# Case study: a three-helix minibinder on a PadR-like regulator

The target is a PadR-like transcriptional regulator from Euryarchaeota, possibly one domain of the full protein. PadR-family proteins typically bind DNA and switch genes off.

Target: MKHLEKFRGSLKLLILYLLDKEDLHGYALMQKLSELFINYKPSSGVIYPTLQGLKRSGYIEYVKFEADEKSRNENKNNENENENKKNNHSKKLYRITDKGREYLKENDKKLKRIFEHINNINEFYDLGGKSLKEAMTIVIKEIPNLSEKQKKELKTVMTESSKKIKMILLGD

The site combines the target's N-terminal helix (His3 to Ser10), a loop around Phe37 to Lys41, and two later helical stretches, His117 to Tyr125 and Lys133 to Glu142. It is greasy in the middle and rich in lysine at the edges.

The binder is a 67-residue minibinder. Its helix 2 lies at the center of the interface, helix 1 runs beside the target's N-terminal helix, and helix 3 reaches Ile140 to Pro144.

Starting design: SDDDEVVEMYRRRITAAAGLPDLKEASDTLDNLFSEALFFFGSDAELFGRILQLLAAGYAEVRRRAQ

Here is the predicted structure of the unmutated complex.
Amino acid sequence: MKHLEKFRGSLKLLILYLLDKEDLHGYALMQKLSELFINYKPSSGVIYPTLQGLKRSGYIEYVKFEADEKSRNENKNNENENENKKNNHSKKLYRITDKGREYLKENDKKLKRIFEHINNINEFYDLGGKSLKEAMTIVIKEIPNLSEKQKKELKTVMTESSKKIKMILLGD
Amino acid sequence: SDDDEVVEMYRRRITAAAGLPDLKEASDTLDNLFSEALFFFGSDAELFGRILQLLAAGYAEVRRRAQ
Repeated sequence: MKHLEKFRGSLKLLILYLLDKEDLHGYALMQKLSELFINYKPSSGVIYPTLQGLKRSGYIEYVKFEADEKSRNENKNNENENENKKNNHSKKLYRITDKGREYLKENDKKLKRIFEHINNINEFYDLGGKSLKEAMTIVIKEIPNLSEKQKKELKTVMTESSKKIKMILLGD
Repeated sequence: SDDDEVVEMYRRRITAAAGLPDLKEASDTLDNLFSEALFFFGSDAELFGRILQLLAAGYAEVRRRAQ
């Protein structure tokens, strides 16, 4: 399976998993997806195209907006509904279909592997991987400004850290 | 190739992130793309390394704009 298909397929299955539990607005879906990860928040630029693909495949559908029949008489206060927000995805309620549930069942093993991977990466972050990623980010940002002394010191630290990790895991 | 498709996906998203009007938002978005790439592609050292090169270019662009 291609890397890109695995990436997109993972998100599809996670979205279906969440919608199998309850109907969700796009914003709530993004929040619940983010709760699965320690140090990653799926963006609207990734999630909304995935939702469109799921809808085109017939795995999810929009739930009709149930206009609150009582609130129609108070519609002056609902100007926010029309006024400034063109973000229909955050206001649309999504529901998994029977076809979507069948797809989720057919891919149960793949979904389990996705959750195992999530747990493994979250465990890596708890082992100090989060702090290591933060340090790598700082080095990348500061590369143009490093002195020759800083370059030598960083090379030593990074090389020795790599050797120690390999010794623990590979016996080198 | 499959790896080239992933790299192109990140190239477009990193370029867009580095161009965001708010410099802090641009930097925070790049940080999140780093986390995403690590999460989904971190076990493939060659592919992840290619994505890191793009991220470094994105961070450099944000620094240039801050000057």

Nothing here was measured in a laboratory: the structures are predicted models, and each effect is called from a model's own rating of the interface. Each round's substitutions are made on the baseline, the best design so far.

## Round 1: D2E + F34P + F40L

D2E, F34P and F40L together are predicted to impair binding severely, and the baseline stands. In the baseline, Asp2 touches the target's Lys2 and His3, Phe34 packs against Lys133 to Ile140, and Phe40 covers Phe7 and Tyr40. The variant has no reliable predicted placement, so its contacts cannot be read. Proline usually disrupts a helix, which may matter in helix 2, but the three changes cannot be separated.

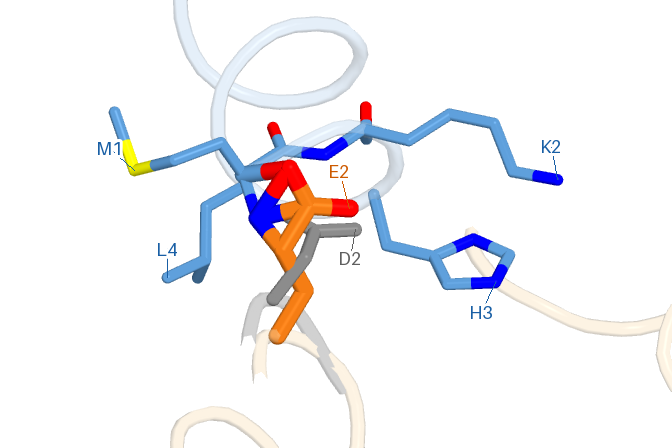
Close-up of D2E beside the target's Met1, Lys2, His3 and Leu4, with the old side chain gray, the new one orange and the target's residues blue. The close-ups each come from a single predicted structure, whose polar contacts are dashed; a bond that most other predictions lack is treated as absent in the text.

## Round 2: S35D + L38F + F41Y

With S35D, L38F and F41Y, all in helix 2, computed binding stays about level, so the baseline is kept. Asp35 gains a salt bridge with the target's Lys133 but gives up Ser35's hydrogen bonds to Asn39 and its packing on Tyr40. Phe38 adds Phe124 to its contacts, and Tyr41 adds a hydrogen bond to the backbone of His3. Gains and losses may offset each other.

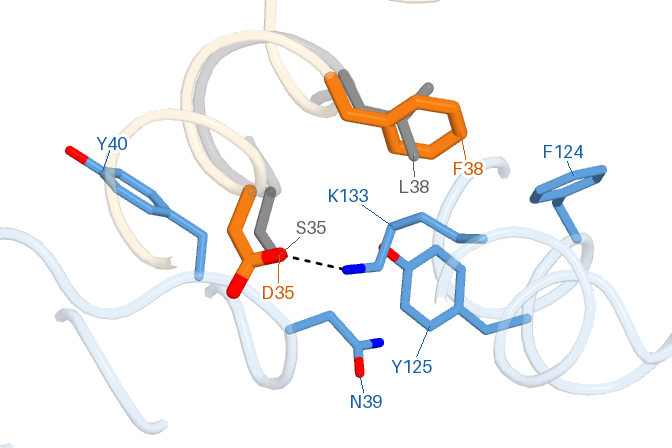
Close-up of S35D and L38F beside the target's Asn39, Tyr40, Phe124, Tyr125 and Lys133.

## Round 3: F40I

F40I, a single substitution in the middle of helix 2, comes out behind in the prediction, and the baseline stays. Phe40 packs on the target's Phe7 and Tyr40; Ile40 keeps Phe7, loses Tyr40, and picks up His3 and Leu4. Asp2 also loses its contacts with His3 and Leu4. A likely reason is that isoleucine lacks the flat aromatic ring that suits a site lined with Phe7 and Tyr40.

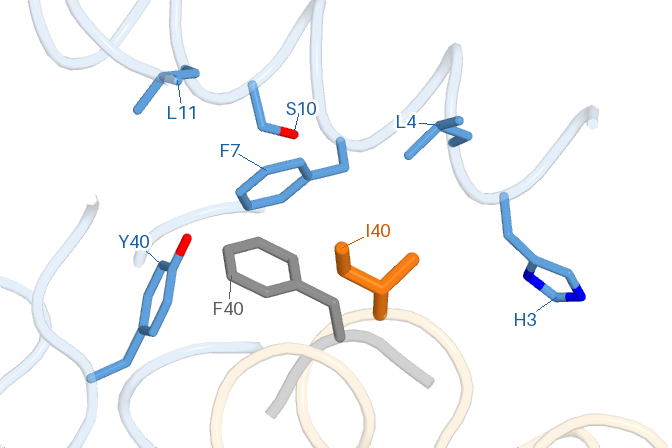
Close-up of F40I beside the target's His3, Leu4, Phe7, Ser10, Leu11 and Tyr40.

## Round 4: V6E + F40H + F41Q

The set V6E, F40H and F41Q is far inferior by the score, leaving the baseline unchanged. Val6 packs on the target's Leu4, Phe40 on Phe7 and Tyr40, and Phe41 on His3 and Phe7. No trustworthy pose emerges for the variant. All three substitutions put polar or charged groups where greasy ones sat, a plausible cause, though no single one can be blamed.

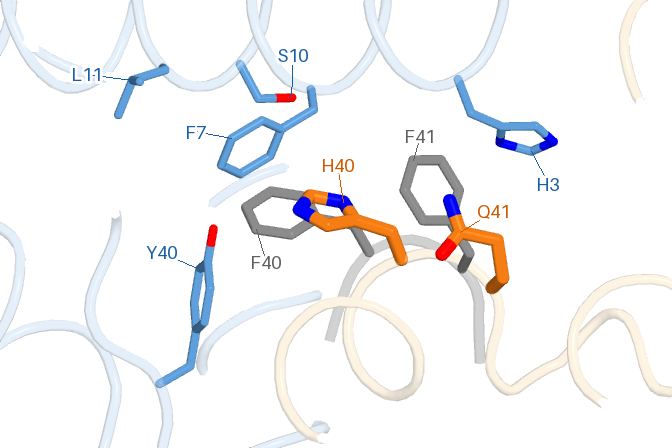
Close-up of F40H and F41Q beside the target's His3, Phe7, Ser10, Leu11 and Tyr40.

## Round 5: F39I

F39I, in helix 2, is predicted to improve binding and becomes the new baseline. Phe39 packs on the target's Phe37, His117, Ile118 and Ile121. Ile39 keeps Phe37, gains Tyr40 and drops the other three, while its backbone hydrogen bond to His117 persists. Neighboring Phe40 now also reaches Phe37. The contact list alone does not explain the gain; perhaps the smaller side chain simply fits better here.

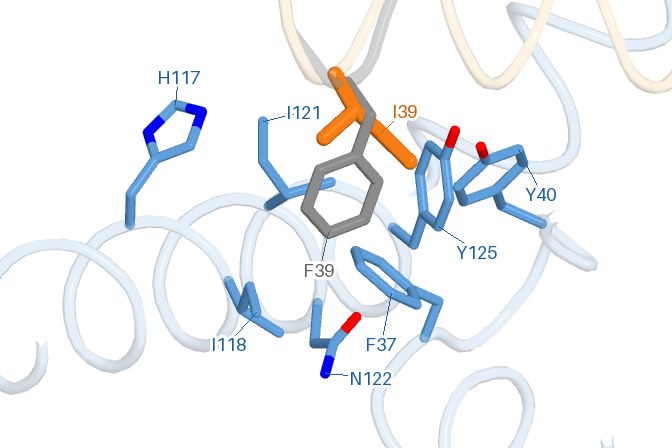
Close-up of F39I beside the target's Phe37, Tyr40, His117, Ile118, Ile121, Asn122 and Tyr125.

## Round 6: N32Q

Computed binding goes down with N32Q, near the start of helix 2, and the baseline holds. Both side chains hydrogen-bond to the backbone of the target's Lys41, but only Asn32 also packs on Tyr40. Contacts from Asp31 to Lys133 and from Arg63 to the Lys141 backbone disappear too. Glutamine offers the same amide on a longer chain, so length is the probable problem.

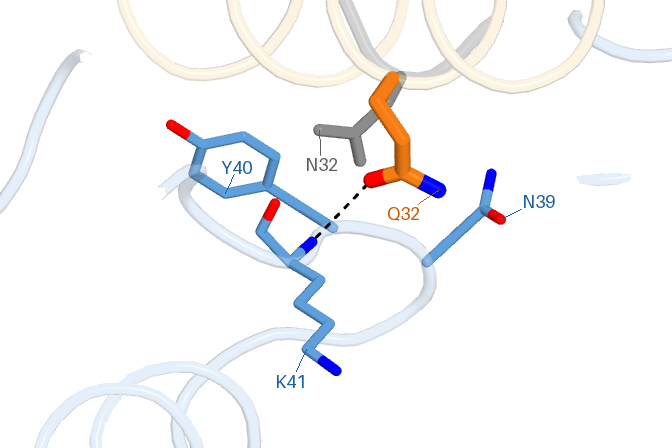
Close-up of N32Q beside the target's Asn39, Tyr40 and Lys41.

## Round 7: M9F

M9F, in helix 1, comes out ahead in the prediction and is carried forward. Met9 and Phe9 pack on the same target residues, Leu4 and Phe7, and Asp2 even loses its hydrogen bonds to the backbones of His3 and Leu4. The benefit therefore does not show as new contacts; an aromatic ring against Phe7 may be the better match.

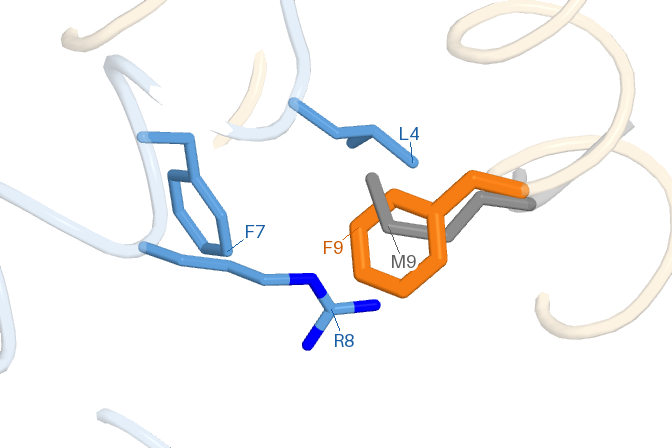
Close-up of M9F beside the target's Leu4, Phe7 and Arg8.

## Round 8: F34N + L38F + F41Y

Together, F34N, L38F and F41Y in helix 2 are superior by the score and form the new baseline. Asn34 trades Phe34's greasy packing for hydrogen bonds to the target's Lys133 and Thr137. Phe38 covers Phe124, Tyr125 and Lys133, where Leu38 touched only Tyr125. Tyr41 packs on His3, Lys6 and Phe7 and hydrogen-bonds to the His3 backbone. Polar groups facing polar partners may help, but the credit is shared.

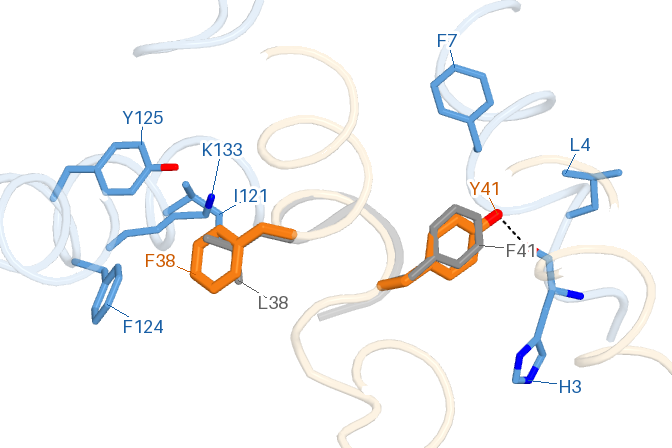
Close-up of F41Y and L38F beside the target's His3, Leu4, Phe7, Ile121, Phe124, Tyr125 and Lys133.

## Round 9: Y59K

Y59K, in helix 3, is predicted to impair binding, so the baseline is retained. Tyr59 packs on the target's Thr137, Ile140 and Lys141; Lys59 holds no lasting contact. Nearby, the salt bridges from Asp31 to Lys141 and from Arg63 to Glu142 are lost. Adding a positive charge near Lys141 is probably unfavorable.

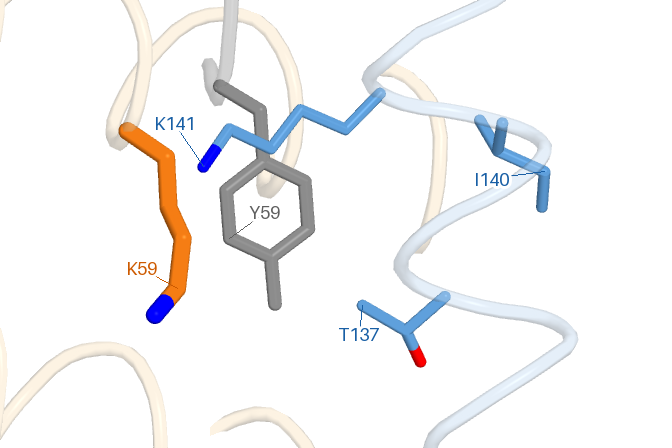
Close-up of Y59K beside the target's Thr137, Ile140 and Lys141.

## Round 10: E36S + F40Y + A56L

E36S, F40Y and A56L in combination fall far behind in the prediction, and the baseline remains. Glu36 packs on the target's Phe7 and Tyr40 and hydrogen-bonds to Tyr40. Phe40 packs on Phe7, Ser10 and Phe37, while Ala56, in helix 3, only grazes Ile140. The variant's placement is too uncertain to interpret, and these data do not show which change does the harm.

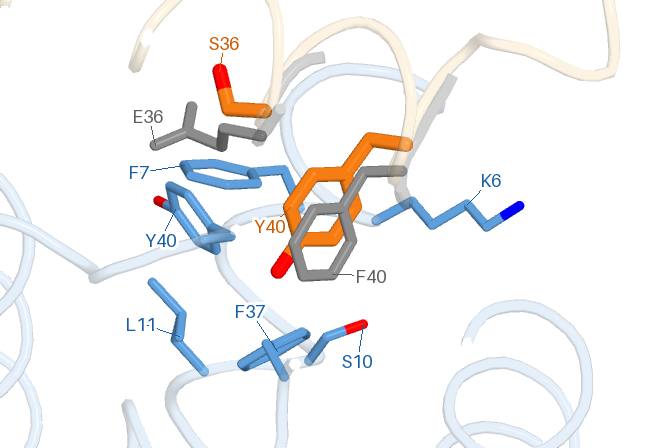
Close-up of F40Y and E36S beside the target's Lys6, Phe7, Ser10, Leu11, Phe37 and Tyr40.

## Round 11: E5Q + F40M + L47V

With E5Q, F40M and L47V, computed binding drops steeply; the baseline stands. Gln5 packs on the target's Met1 instead of Leu4. Met40 keeps Phe7 but loses Ser10, Phe37 and the backbone hydrogen bond to Lys6. Val47 loses a marginal contact with His3, and Tyr41 no longer packs on Lys6 or Phe7. The shrunken contact around position 40 is a likely contributor, not a proven one.

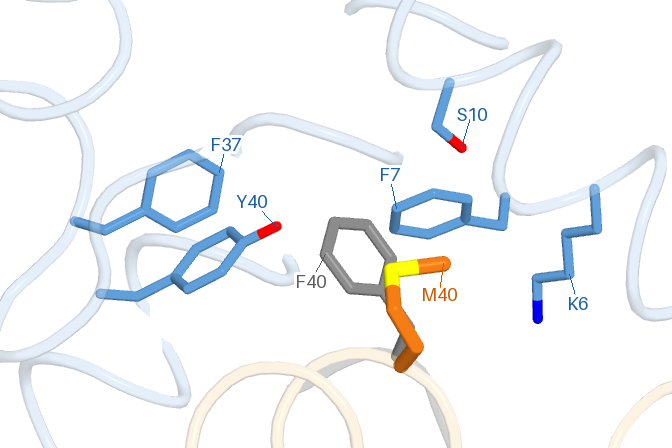
Close-up of F40M beside the target's Lys6, Phe7, Ser10, Phe37 and Tyr40.

## Round 12: F9S

F9S, alone in helix 1, is far inferior by the score, and the baseline is unchanged. Phe9 packs on the target's Leu4 and Phe7; Ser9 makes no stable contact, and Asp2 loses His3. Serine is probably too small and too polar to replace a ring on this greasy patch.

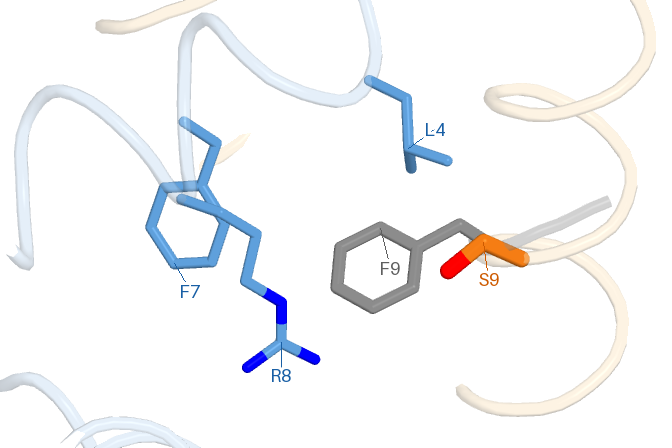
Close-up of F9S beside the target's Leu4, Phe7 and Arg8.

## Round 13: D31I + F38N + F40Y

The trio D31I, F38N and F40Y, all in helix 2, is predicted to weaken binding greatly, so the baseline stays. Asp31 forms a salt bridge with the target's Lys141, Phe38 packs on Phe124, Tyr125 and Lys133, and Phe40 on Phe7, Ser10 and Phe37. No dependable pose is available for the variant. Losing a charge pair and a greasy ring could each hurt, but their shares are unknown.

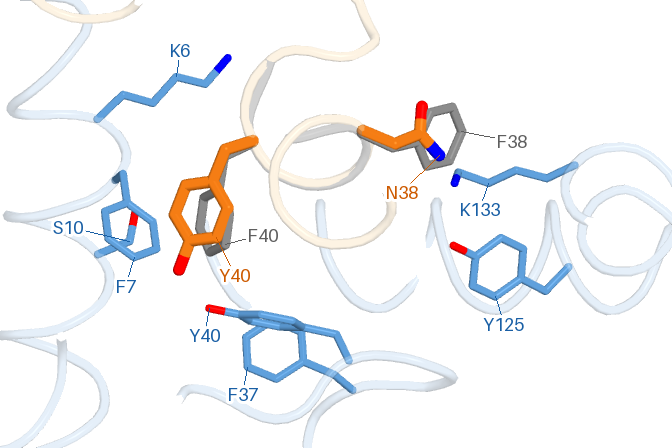
Close-up of F40Y and F38N, laid onto the earlier design's pose, beside the target's Lys6, Phe7, Ser10, Phe37, Tyr40, Tyr125 and Lys133.

## Round 14: A56L

A56L, by itself in helix 3, sends computed binding sharply down, and the baseline is kept. Leu56 packs on the target's Ile140, which Ala56 only brushes. In exchange, Tyr59 loses Thr137 and Ile140, and Asn34 loses its hydrogen bond to Thr137. The added bulk probably crowds out better contacts.

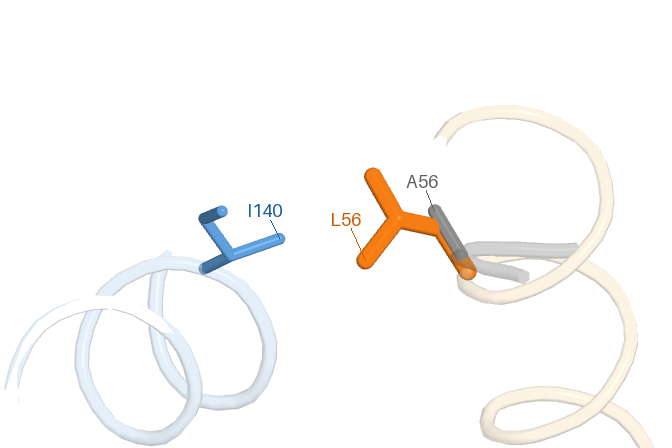
Close-up of A56L beside the target's Ile140.

## Round 15: I39F + Y41F + E61T

I39F, Y41F and E61T together come out behind in the prediction, leaving the baseline in place. Phe39 regains the target's His117, Ile118 and Ile121 but loses Tyr40. Phe41 loses Lys6 and the hydrogen bond to the His3 backbone, consistent with its missing hydroxyl. Position 61, in helix 3, has no steady contact either way. More packing at position 39 does not rescue the set.

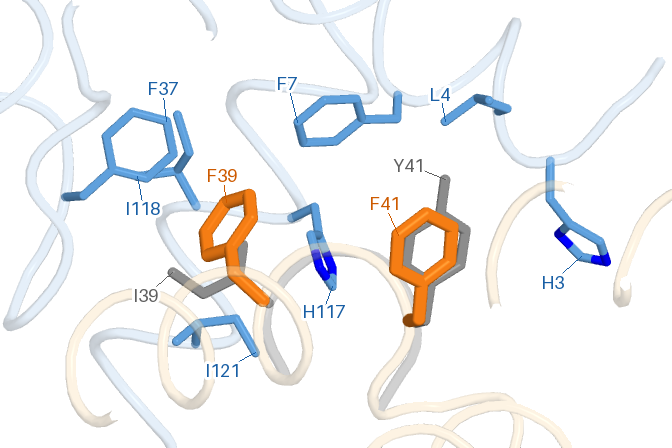
Close-up of I39F and Y41F beside the target's His3, Leu4, Phe7, Phe37, His117, Ile118 and Ile121.

## Round 16: N34D + F38L + L47I

The combination of N34D, F38L and L47I is inferior by the score, and the baseline holds. Asp34 makes a salt bridge with the target's Lys133 but loses Thr137. Leu38 loses Phe124, and Ile47 packs on His3 more firmly than Leu47 did. The smaller, non-aromatic side chain at 38 may contribute, though the set cannot be untangled.

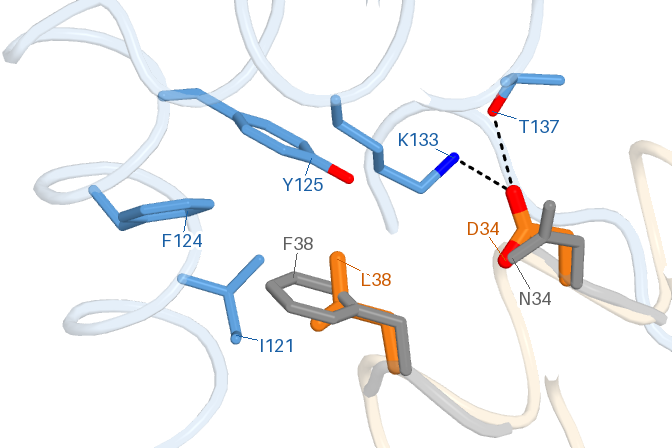
Close-up of F38L and N34D beside the target's Ile121, Phe124, Tyr125, Lys133 and Thr137.

## Round 17: D28E + T29D + S35D

D28E, T29D and S35D, all in helix 2, are predicted to impair binding severely, and the baseline stands. Positions 28 and 29 have no steady target contact before or after. Asp35 gains a salt bridge with the target's Lys133 but loses Ser35's hydrogen bonds to Asn39 and its backbone. That trade may be a poor one, yet the contacts do not account for so large a drop.

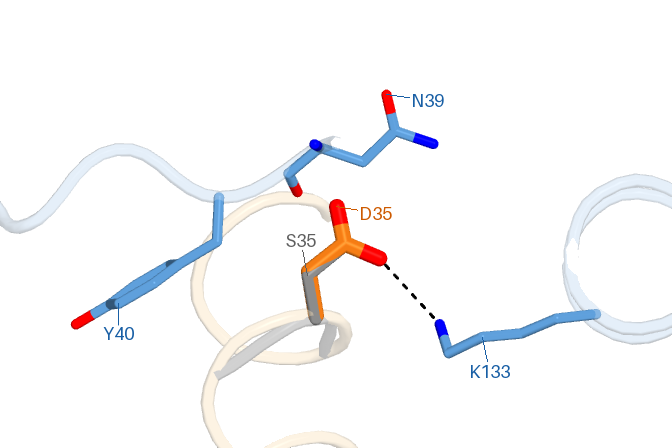
Close-up of S35D beside the target's Asn39, Tyr40 and Lys133.

## The final design

The overall best is the Round 8 design, which carries M9F, F34N, L38F, F39I and F41Y. It is predicted to bind far better than the starting design, with a confidently modelled interface. Whether it binds in reality is unknown.

Final design: SDDDEVVEFYRRRITAAAGLPDLKEASDTLDNLNSEAFIFYGSDAELFGRILQLLAAGYAEVRRRAQ

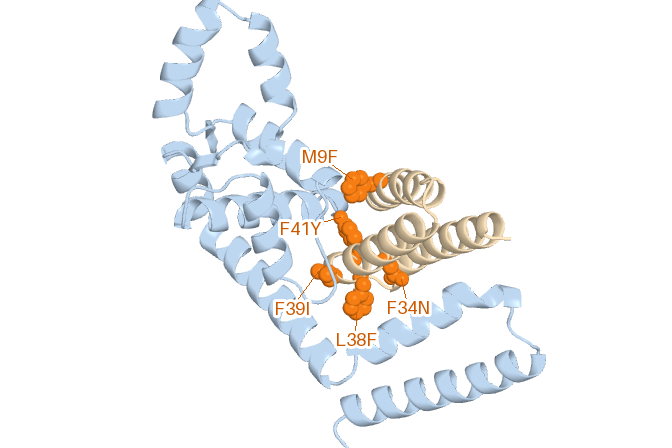
The whole final complex, with the target pale blue, the binder pale orange and the side chains that differ from the start shown as orange spheres.

## What this target wants from a binder

The predictions favor a greasy, largely aromatic center with polar contacts around it. At binder position 40, phenylalanine facing the target's Phe7 and Phe37 is the safest choice: isoleucine loses alone, and leucine, histidine, tyrosine and methionine all appear in losing sets. Position 9 favors phenylalanine over methionine and, by a wide margin, over serine, each tested singly.

Bigger is not always better. Position 39 favors isoleucine over phenylalanine, and position 56 needs to stay small, since leucine alone is costly there.

Phe38 and Tyr41 look well suited to Phe124 and Tyr125 and to His3 and Phe7 respectively, but they improved the prediction only alongside Asn34, so their separate worth is open. Asn34 suits Lys133 and Thr137, with the same caution.

At the edges, exact shape and charge matter. Asn32 is preferred to the longer glutamine beside Tyr40 and Lys41, and Tyr59 to lysine near Lys141. Ser35, bonded to Asn39, seems worth keeping: aspartate there gains a salt bridge with Lys133, yet neither set containing it improves the prediction. Asp31 and Arg63 pair sensibly with Lys141 and Glu142, though neither has been tested alone.

The main things to avoid are polar replacements at position 9, loss of the ring at position 40, extra bulk at position 56, and trusting a new contact without checking what its neighbors lose.